# An antibody Fv against a Hymenobacter histidine phosphatase family protein

The starting design is an antibody Fv whose heavy chain (HC) lies across helices of a histidine phosphatase family protein from Hymenobacter, while its light chain (LC) follows an adjoining loop.

Target: MRHAEKGTEPANDPPLTPAGEQRALALRAKLKSKPVAAIFTTDTRRTRATVAPLAAALKLTPQVYNPRQLTELATQIKQTYAGKTVVVVGHSNTILETAEALGATRPVPTIGDAEFNYLLEVKVPAQGASTAKATRYGAGQK

Starting design: VH: QVQLVQSGAEVKKPGSSVKVSCKASGYTFTSYDMHWVRQAPGQGLEWMGWIIPIFGLTQYNEKFKGRVTITADKSTSTAYMELSSLRSEDTAVYYCARIDFRASYWGQGTTVTVSS VL: DIQMTQSPSSLSASVGDRVTITCKASQNIYKAVAWYQQKPGKAPKSLISSFNKLQSGVPSRFSGSGSGTDFTLTISSLQPEDFATYFCQQHVFFPLTFGQGTKVEIK

Backbone model:
């Protein structure tokens, strides 16, 4: 998924808004019961804060990845977390590409700048093609 | 420059409580988690718990469950750790620390001595 | 909980020596190890994060390596100010856990 709703200042590393904070709590509610083995985040206030409630509930520290090296992330996931479930938080311009790096066809063509409620479920089988499914979580967009 | 300044040393009797403060400056307090770590004399470091100031969420080491309370006051950029039902083995230096994947920053430590 | 086991518990060395301290995790912690230096009466000081990322102001004689369960802190040429206790710490699972420490003493 992408990070939750963000502010505007500072422009290069904005924090979550109150709406973004509520979305982070909704993400926790949706995923806290899942057998999540790892959480991956980029190094921004908004991505780290989006997964912070879930990470606390699961007793995991999020692992930082380089959003410009998604092939390396995909390799790590496939090799280290085979048979496991992981959570990846990224950005509107990287999460579909992450699904593609895992071998799936993107389930939607784009994610708009104002769309924060997409959750992409990517299944990476031991054999055969990966698949991706888009669902929604938390509060809708206006 | 990140700075964490803790409250002063305390001498306490067994069965009482202690509350240590940690004032943060040089960064946006709510953008980072705050950890508490203690070190008994001649011993290693022991993680006590943490708080996520944005959400007010805490997590504690099970060793201290029921005795430790971590809070934060966002308006003063100050974190607090309270340890109740003190025992002589709680004699230690207590640190607040901002720990993330890139770096950690530590307070100067607060010595808590528990003696009758 | 993840156990972090340091070797050796202490060592004696001379100025100019190469010092190697190892840390073993009880399970895979990927590259998420930090190294700290602590002098008597002082707070721990961060030296290295993410197994090999040198912190600002830390001399280049300090380096880190390893992955998975086995990690190493190396001091290439020991200086008088390096006599201290060194700790590793895992940064993947809560509770966060530290090695028991390695005391580096002057010979």
């Amino acid at each position: 998924m992408r990070h939750a709703e963000k502010g505007t200042e500072p422009a290069n590393d904005p924090p979550l808004t109150p709406a973004g904070e509520q979305r982070a709590l909704a993400l926790r509610a949706k995923l806290k019961s899942k057998p999540v083995a790892a959480i991956f985040t980029t190094d921004t206030r908004r991505t780290r804060a989006t997964v912070a409630p879930l990470a606390a509930a699961l007793k995991l520290t999020p692992q930082v990845y380089n959003p410009r090296q998604l092939t390396e992330l995909a390799t790590q996931i496939k090799q280290t977390y085979a048979g496991k479930t992981v959570v990846v938080v990224g950005h509107s311009n990287t999460i579909l590409e992450t699904a593609e790096a895992l071998g799936a066809t993107r389930p939607v063509p784009t994610i708009g700048d104002a769309e924060f409620n997409y959750l992409l479920e990517v299944k990476v089988p031991a054999q055969g093609a990966s698949t991706a499914k888009a669902t929604r979580y938390g509060a809708g967009q206006k | 420059q990140v700075q964490l300044v803790q409250s002063g040393a305390e001498v306490k009797k067994p069965g009482s409580s202690v509350k240590v403060s940690c004032k943060a400056s040089g960064y946006t307090f709510t953008s980072y988690d705050m950890h508490w770590v203690r070190q008994a004399p001649g011993q290693g470091l022991e993680w006590m718990g943490w708080i996520i100031p944005i959400f007010g969420l805490t997590q504690y080491n099970e060793k201290f469950k029921g005795r430790v309370t971590i809070t934060a006051d966002k308006s003063t950029s100050t974190a607090y750790m309270e340890l109740s039902s003190l025992r002589s083995e709680d004699t230690a230096v207590y640190y607040c620390a901002r720990i993330d994947f890139r770096a950690s920053y530590w307070g100067q430590g607060t010595t808590v001595t528990v003696s009758s | 909980d993840i156990q972090m086991t340091q070797s050796p518990s202490s060592l004696s060395a001379s100025v100019g020596d190469r010092v190697t301290i190892t840390c073993k995790a009880s399970q895979n912690i990927y590259k998420a190890v930090a190294w700290y230096q602590q002098k008597p009466g002082k707070a721990p000081k961060s030296l290295i994060s993410s197994f090999n990322k040198l912190q600002s102001g830390v001399p280049s004689r300090f380096s880190g390596s390893g992955s998975g369960t086995d990690f190493t802190l190396t001091i290439s040429s020991l200086q008088p100010e390096d006599f201290a206790t060194y700790f590793c710490q895992q940064h993947v699972f809560f509770p966060l856990t530290f090695g028991q420490g390695t005391k580096v003493e002057i010979k």

Structures and outcomes alike are computed rather than measured, with each shift in binding read from how a structure prediction model scores the interface. Numbering is sequential along each chain, and residues without an HC or LC label belong to the target.

HC F55 nestles among E21, A24, L25 and P53, flanked by HC I54 and HC L57. HC R102 forms a salt bridge with D43, and the backbone of LC CDR3 hydrogen-bonds to K59 and T61. This design is the initial running best.

## LC CDR3 and the tip of HC CDR2

The first mutant changes V to I at LC position 92, where the valine's backbone hydrogen-bonds to T61. It scores below the running best. The bond between backbones survives, but the bond to the T61 side chain goes, as does the packing of LC H91 there, although HC Y32 gains R48. The extra bulk may nudge the loop out of alignment.

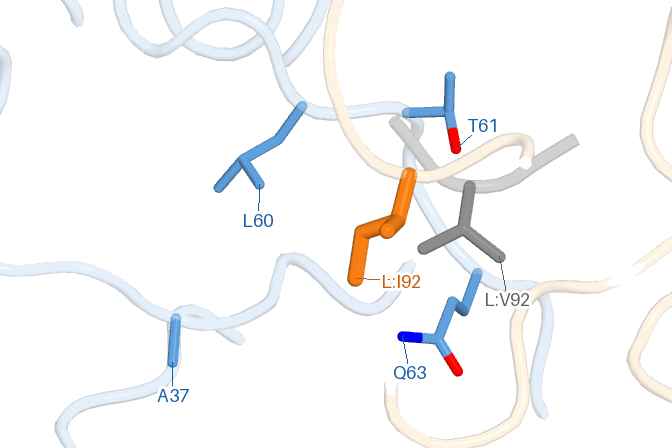
V to I at LC position 92, with the old side chain gray, the new one orange, and target residues A37, L60, T61 and Q63 blue. In every panel, a dashed line is a polar contact in that particular model; the description keeps to bonds found in a majority of the models.

The next pairs F to W at HC position 55 with L to K at LC position 96. The phenylalanine fills the patch around L25 and P53, while the leucine only grazes T61. Predicted affinity falls sharply. The complex cannot be modelled reliably, and either the larger ring or the new charge could be responsible.

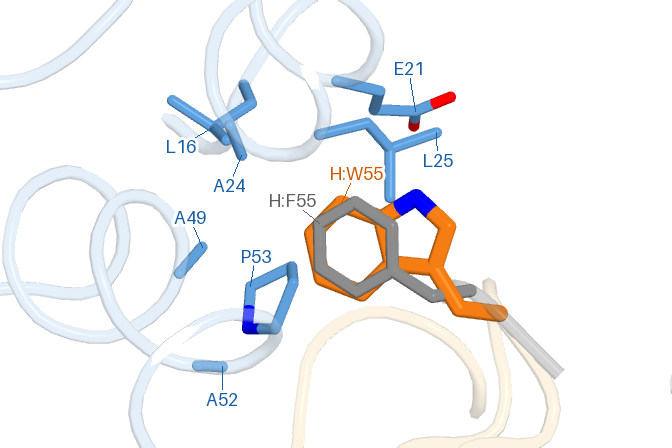
F to W at HC position 55, near target E21, A24, L25 and P53.

Changing I to K at HC position 54 replaces a side chain that rests against E21. This mutant scores far below the running best. A salt bridge to E21 might seem likely, but no dependable binding arrangement emerges. The position perhaps needs a nonpolar group against the stem of the glutamate.

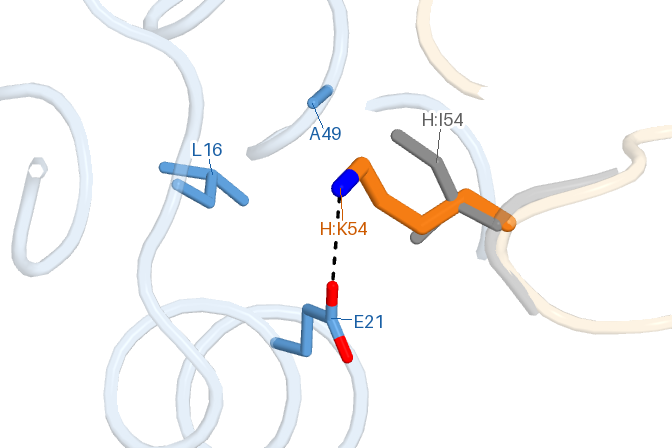
I to K at HC position 54, near target L16, E21 and A49.

F to W at LC position 94 enlarges a ring that lies along K59, L60 and T61. The change is predicted to be very harmful. Tryptophan keeps the backbone bond and packing with K59 but loses L60 and T61, suggesting that it is too large to settle against the loop.

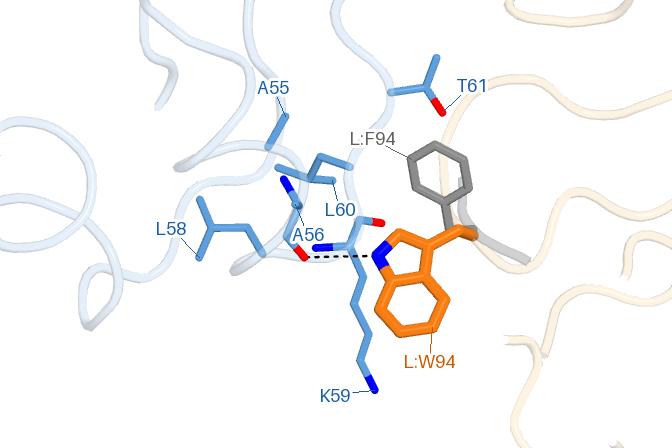
F to W at LC position 94, beside target K59, L60 and T61.

F to W at HC position 55 now comes alone, altering the ring that meets E21, A24, L25 and P53. It is far inferior by the score and yields no trustworthy placement. This change therefore suffices for a large predicted loss, probably through crowding, and the separate effect of LC K96 remains unknown.

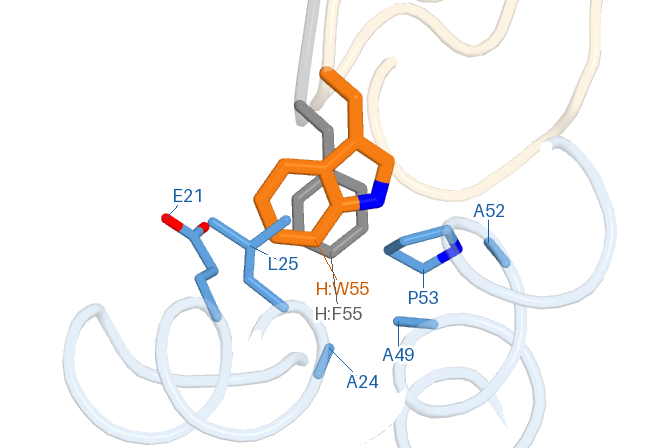
F to W at HC position 55, among target E21, A24, L25, A49, A52 and P53.

## The HC loops and the contact with T61

F to Y at HC position 101 adds a hydroxyl to a ring touching D43 and V64. The change is predicted to be harmless, with no gain to carry forward. Tyrosine holds V64 but leaves D43, and HC I54 slips from E21, so those lost contacts may contribute little.

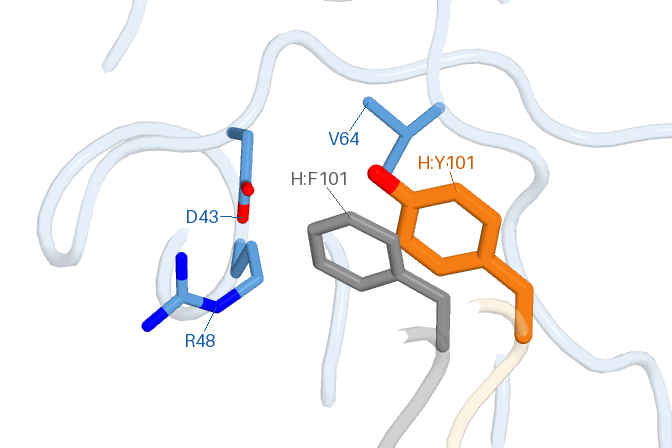
F to Y at HC position 101, near target D43, R48 and V64.

F to V at HC position 55 puts a short, branched side chain where the ring spans E21, A24, L25 and P53. Predicted affinity falls steeply, and the binder's placement becomes uncertain. Taken with the tryptophan result, this suggests a patch closely matched to phenylalanine's size and shape.

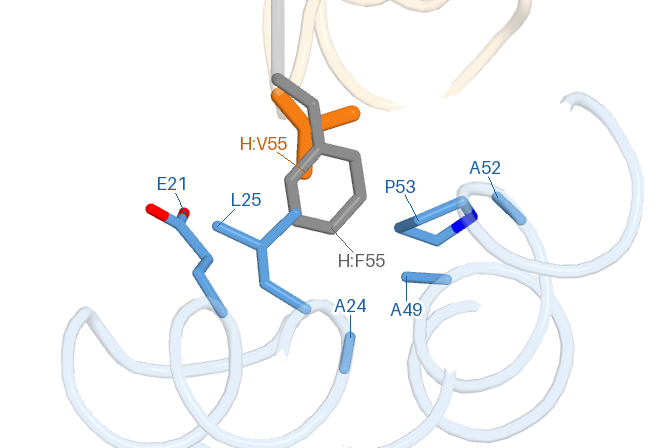
F to V at HC position 55, with the mutant overlaid on the earlier design's pose near target E21, A24, L25 and P53.

Another mutant combines F to Y at HC position 101, which touches D43 and V64, with V to A at LC position 92, which bonds to T61. It scores below the running best. Tyrosine keeps V64 and hydrogen-bonds to the P62 backbone, but alanine only brushes L60 and T61. LC H91 and LC F94 lose their packing against T61, and HC W50 leaves A56. Since the tyrosine alone is neutral, the alanine or the pairing probably loosens the fit.

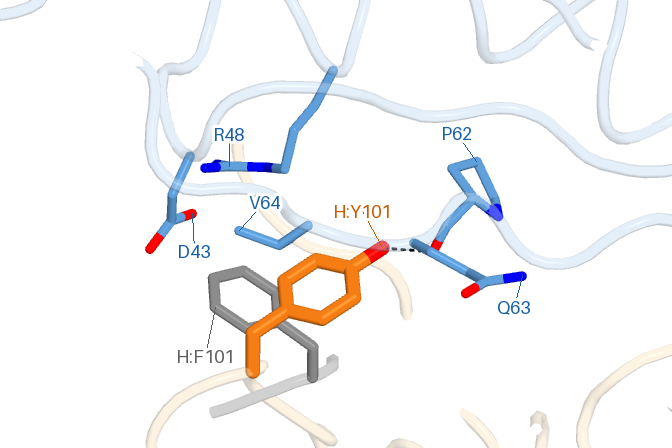
F to Y at HC position 101, near target D43, P62, Q63 and V64.

S to K at HC position 31, which touches R45, comes with F to P at HC position 55, in the patch around L25. The pair is predicted to be harmful. Lysine forms salt bridges with D13 and D43 and lies along T44, R45 and R48, and neighbouring HC T28 and HC Y32 gain contacts. Proline, however, makes no lasting contact, while HC I54 loses E21 and HC F101 loses D43. The new polar network may only partly offset the vacated patch.

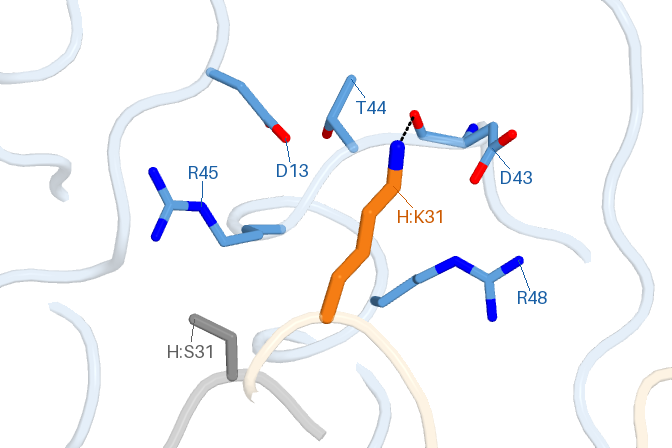
S to K at HC position 31, among target D13, D43, T44, R45 and R48.

I to L at HC position 54, against E21, is joined by V to A at LC position 92, bonded to T61. Predicted affinity holds about level, and neither change is kept. Leucine preserves the E21 contact, consistent with a nonpolar preference. Alanine again gives up the T61 bonds, but new contacts from HC Q59 to K59 and from HC F101 to T41 and P62 may compensate.

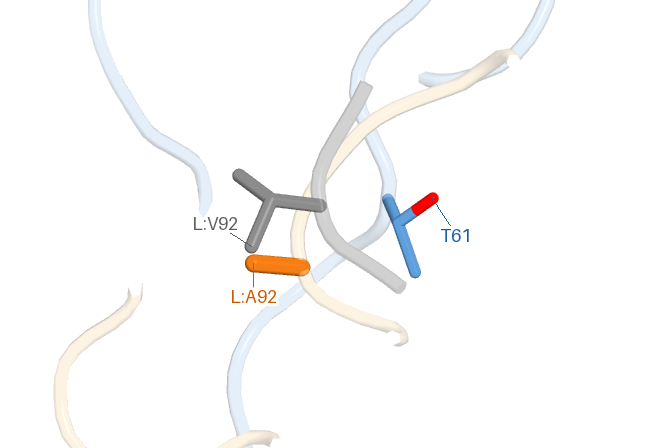
V to A at LC position 92, beside target T61.

Y to W at HC position 32, which skims R48, accompanies I to V at HC position 52, which rests on A52. The mutant scores about even with the running best, still the starting design. Tryptophan settles against R48, while valine nearly loses A52 and LC H91 stops packing against T61. Gain and loss may cancel, or both may be small.

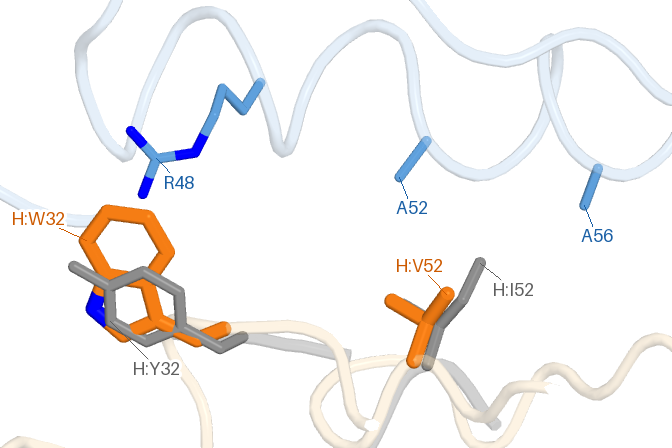
I to V at HC position 52 and Y to W at HC position 32, near target R48, A52 and A56.

## Both CDR3 loops, from L60 to V64

D to T at HC position 100, which has no stable contact with the target, is paired with F to R at LC position 93, which leans on L60. Predicted affinity rises, and this mutant becomes the running best. Threonine still stands clear and arginine still leans on L60, so these contacts do not explain the gain. Both changes make the binder more positive, and the threonine could reshape its loop, but neither can be credited alone.

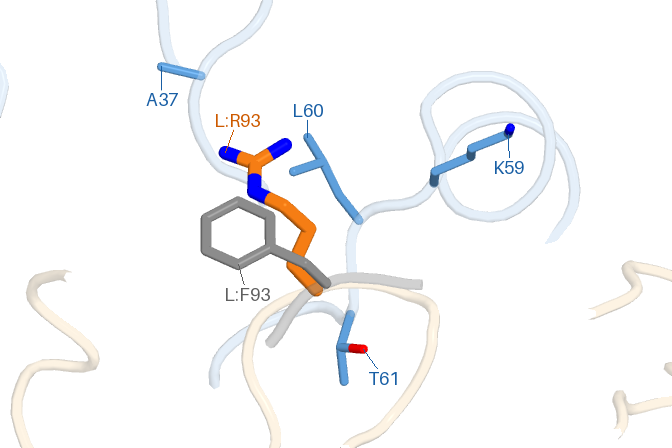
F to R at LC position 93, near target A37, K59, L60 and T61.

On this background comes F to R at HC position 101, where the ring now touches Q63 and V64. The change is predicted to be helpful and joins the running best. Arginine stretches along T61, P62 and Q63, hydrogen-bonding to the backbones of T61 and P62 and to the T61 side chain. A long hydrogen-bond donor probably suits these exposed oxygens better than phenylalanine, which cannot donate, or tyrosine, which offers only a hydroxyl.

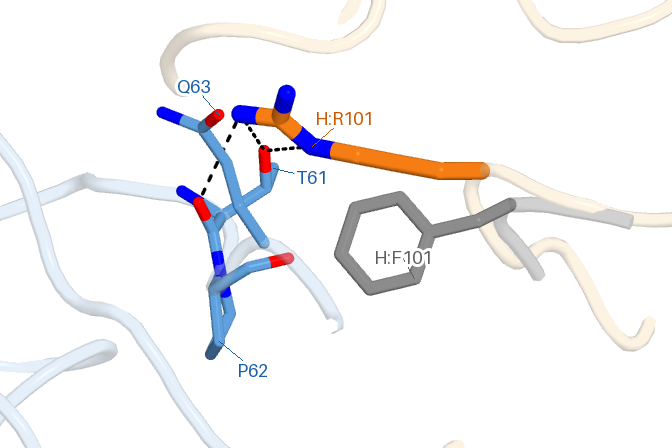
F to R at HC position 101, with the old binder overlaid on the new pose beside target T61, P62 and Q63.

## Around P53 and K59

L to F at HC position 57 enlarges a side chain resting on P53. The mutant is inferior by the score. The ring keeps P53 and also reaches L25 and R28, so the contacts offer no clear cause. Its rigid bulk might disturb HC F55, which shares this surface.

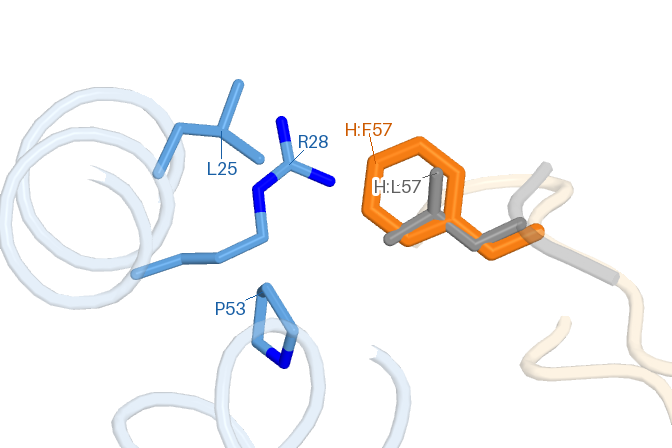
L to F at HC position 57, near target L25, R28 and P53.

L to M at HC position 57, again at the P53 contact, comes with A to N at LC position 32, which has no consistent partner on the target. Predicted affinity falls. Methionine retains P53 and asparagine just reaches Q63. A polar group without a good partner could be costly, though the changes are not separated here.

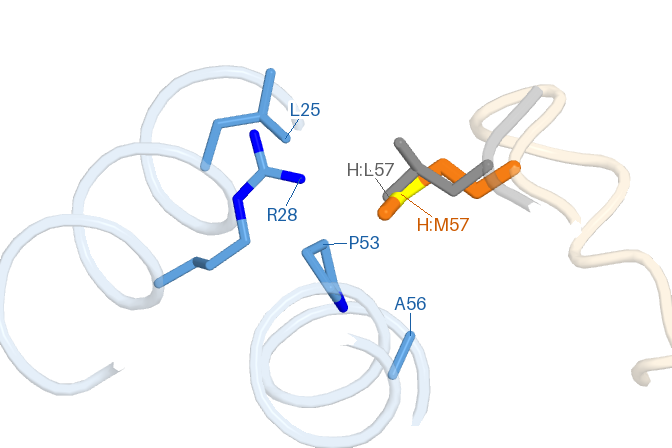
L to M at HC position 57, near target L25, R28, P53 and A56.

L to M at HC position 57 is then paired with T to A at HC position 28, replacing residues that touch P53 and R45 respectively. This mutant scores level with the running best and is not kept. Methionine meets R28 as well as P53, while alanine largely withdraws from R45. The flexible methionine appears tolerable, which tentatively points to LC N32 for the previous loss.

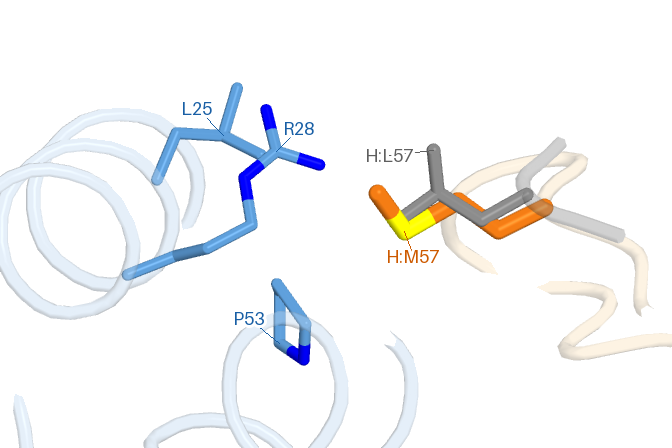
L to M at HC position 57, beside target L25, R28 and P53.

F to T at LC position 94 removes the ring lying along K59, L60 and T61. Predicted affinity is essentially unchanged, and the running best stands. Threonine loses that packing but keeps the backbone bond to K59. Set beside the tryptophan result on the starting design, this suggests that excess bulk costs more here than a missing ring.

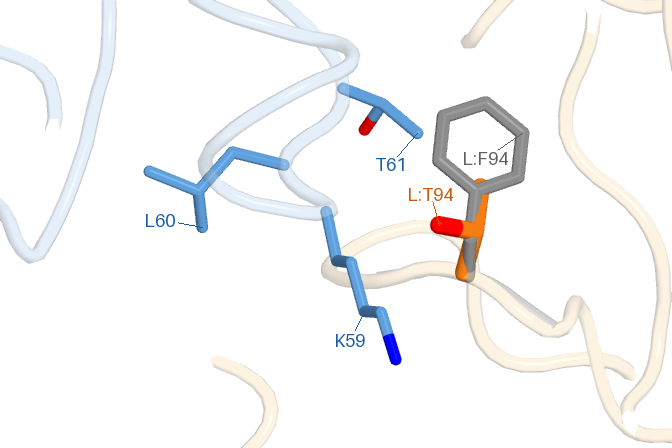
F to T at LC position 94, beside target K59, L60 and T61.

## The whole interface

The best design overall carries D to T at HC position 100, F to R at HC position 101 and F to R at LC position 93. It scores above the start, and its interface is predicted with moderate confidence.

Final design: VH: QVQLVQSGAEVKKPGSSVKVSCKASGYTFTSYDMHWVRQAPGQGLEWMGWIIPIFGLTQYNEKFKGRVTITADKSTSTAYMELSSLRSEDTAVYYCARITRRASYWGQGTTVTVSS VL: DIQMTQSPSSLSASVGDRVTITCKASQNIYKAVAWYQQKPGKAPKSLISSFNKLQSGVPSRFSGSGSGTDFTLTISSLQPEDFATYFCQQHVRFPLTFGQGTKVEIK

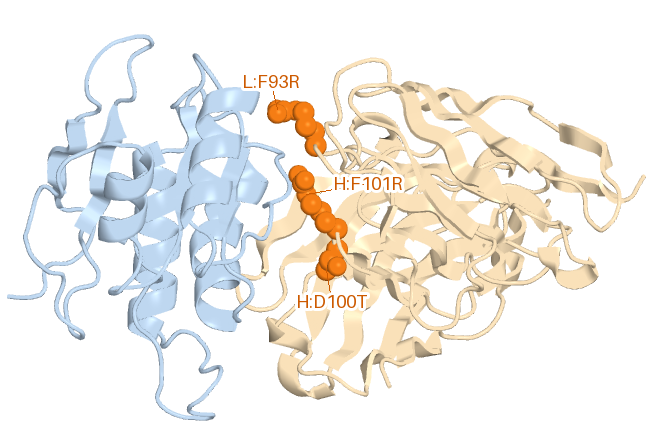
The final complex, with the target pale blue, the binder pale orange, and side chains that differ from the start as orange spheres.

On the target's helices, the predictions favor a closely fitted nonpolar surface: phenylalanine at HC position 55 against E21, A24, L25 and P53, with isoleucine or leucine at HC position 54 and leucine, or possibly methionine, at HC position 57.

Along the loop from K59 to Q63, they favor hydrogen bonds. These come from arginine at HC position 101 and from the LC CDR3 backbone, best supported by valine at LC position 92, while LC position 94 accepts phenylalanine or threonine. HC T100 and LC R93 are favored as a pair.

The predictions argue against enlarging or shrinking HC F55, and against lysine at HC position 54, phenylalanine at HC position 57, isoleucine at LC position 92 and tryptophan at LC position 94. Added contacts alone do not reliably raise predicted affinity, and this target appears to want a snug fit on its helices together with hydrogen-bond partners along its loop.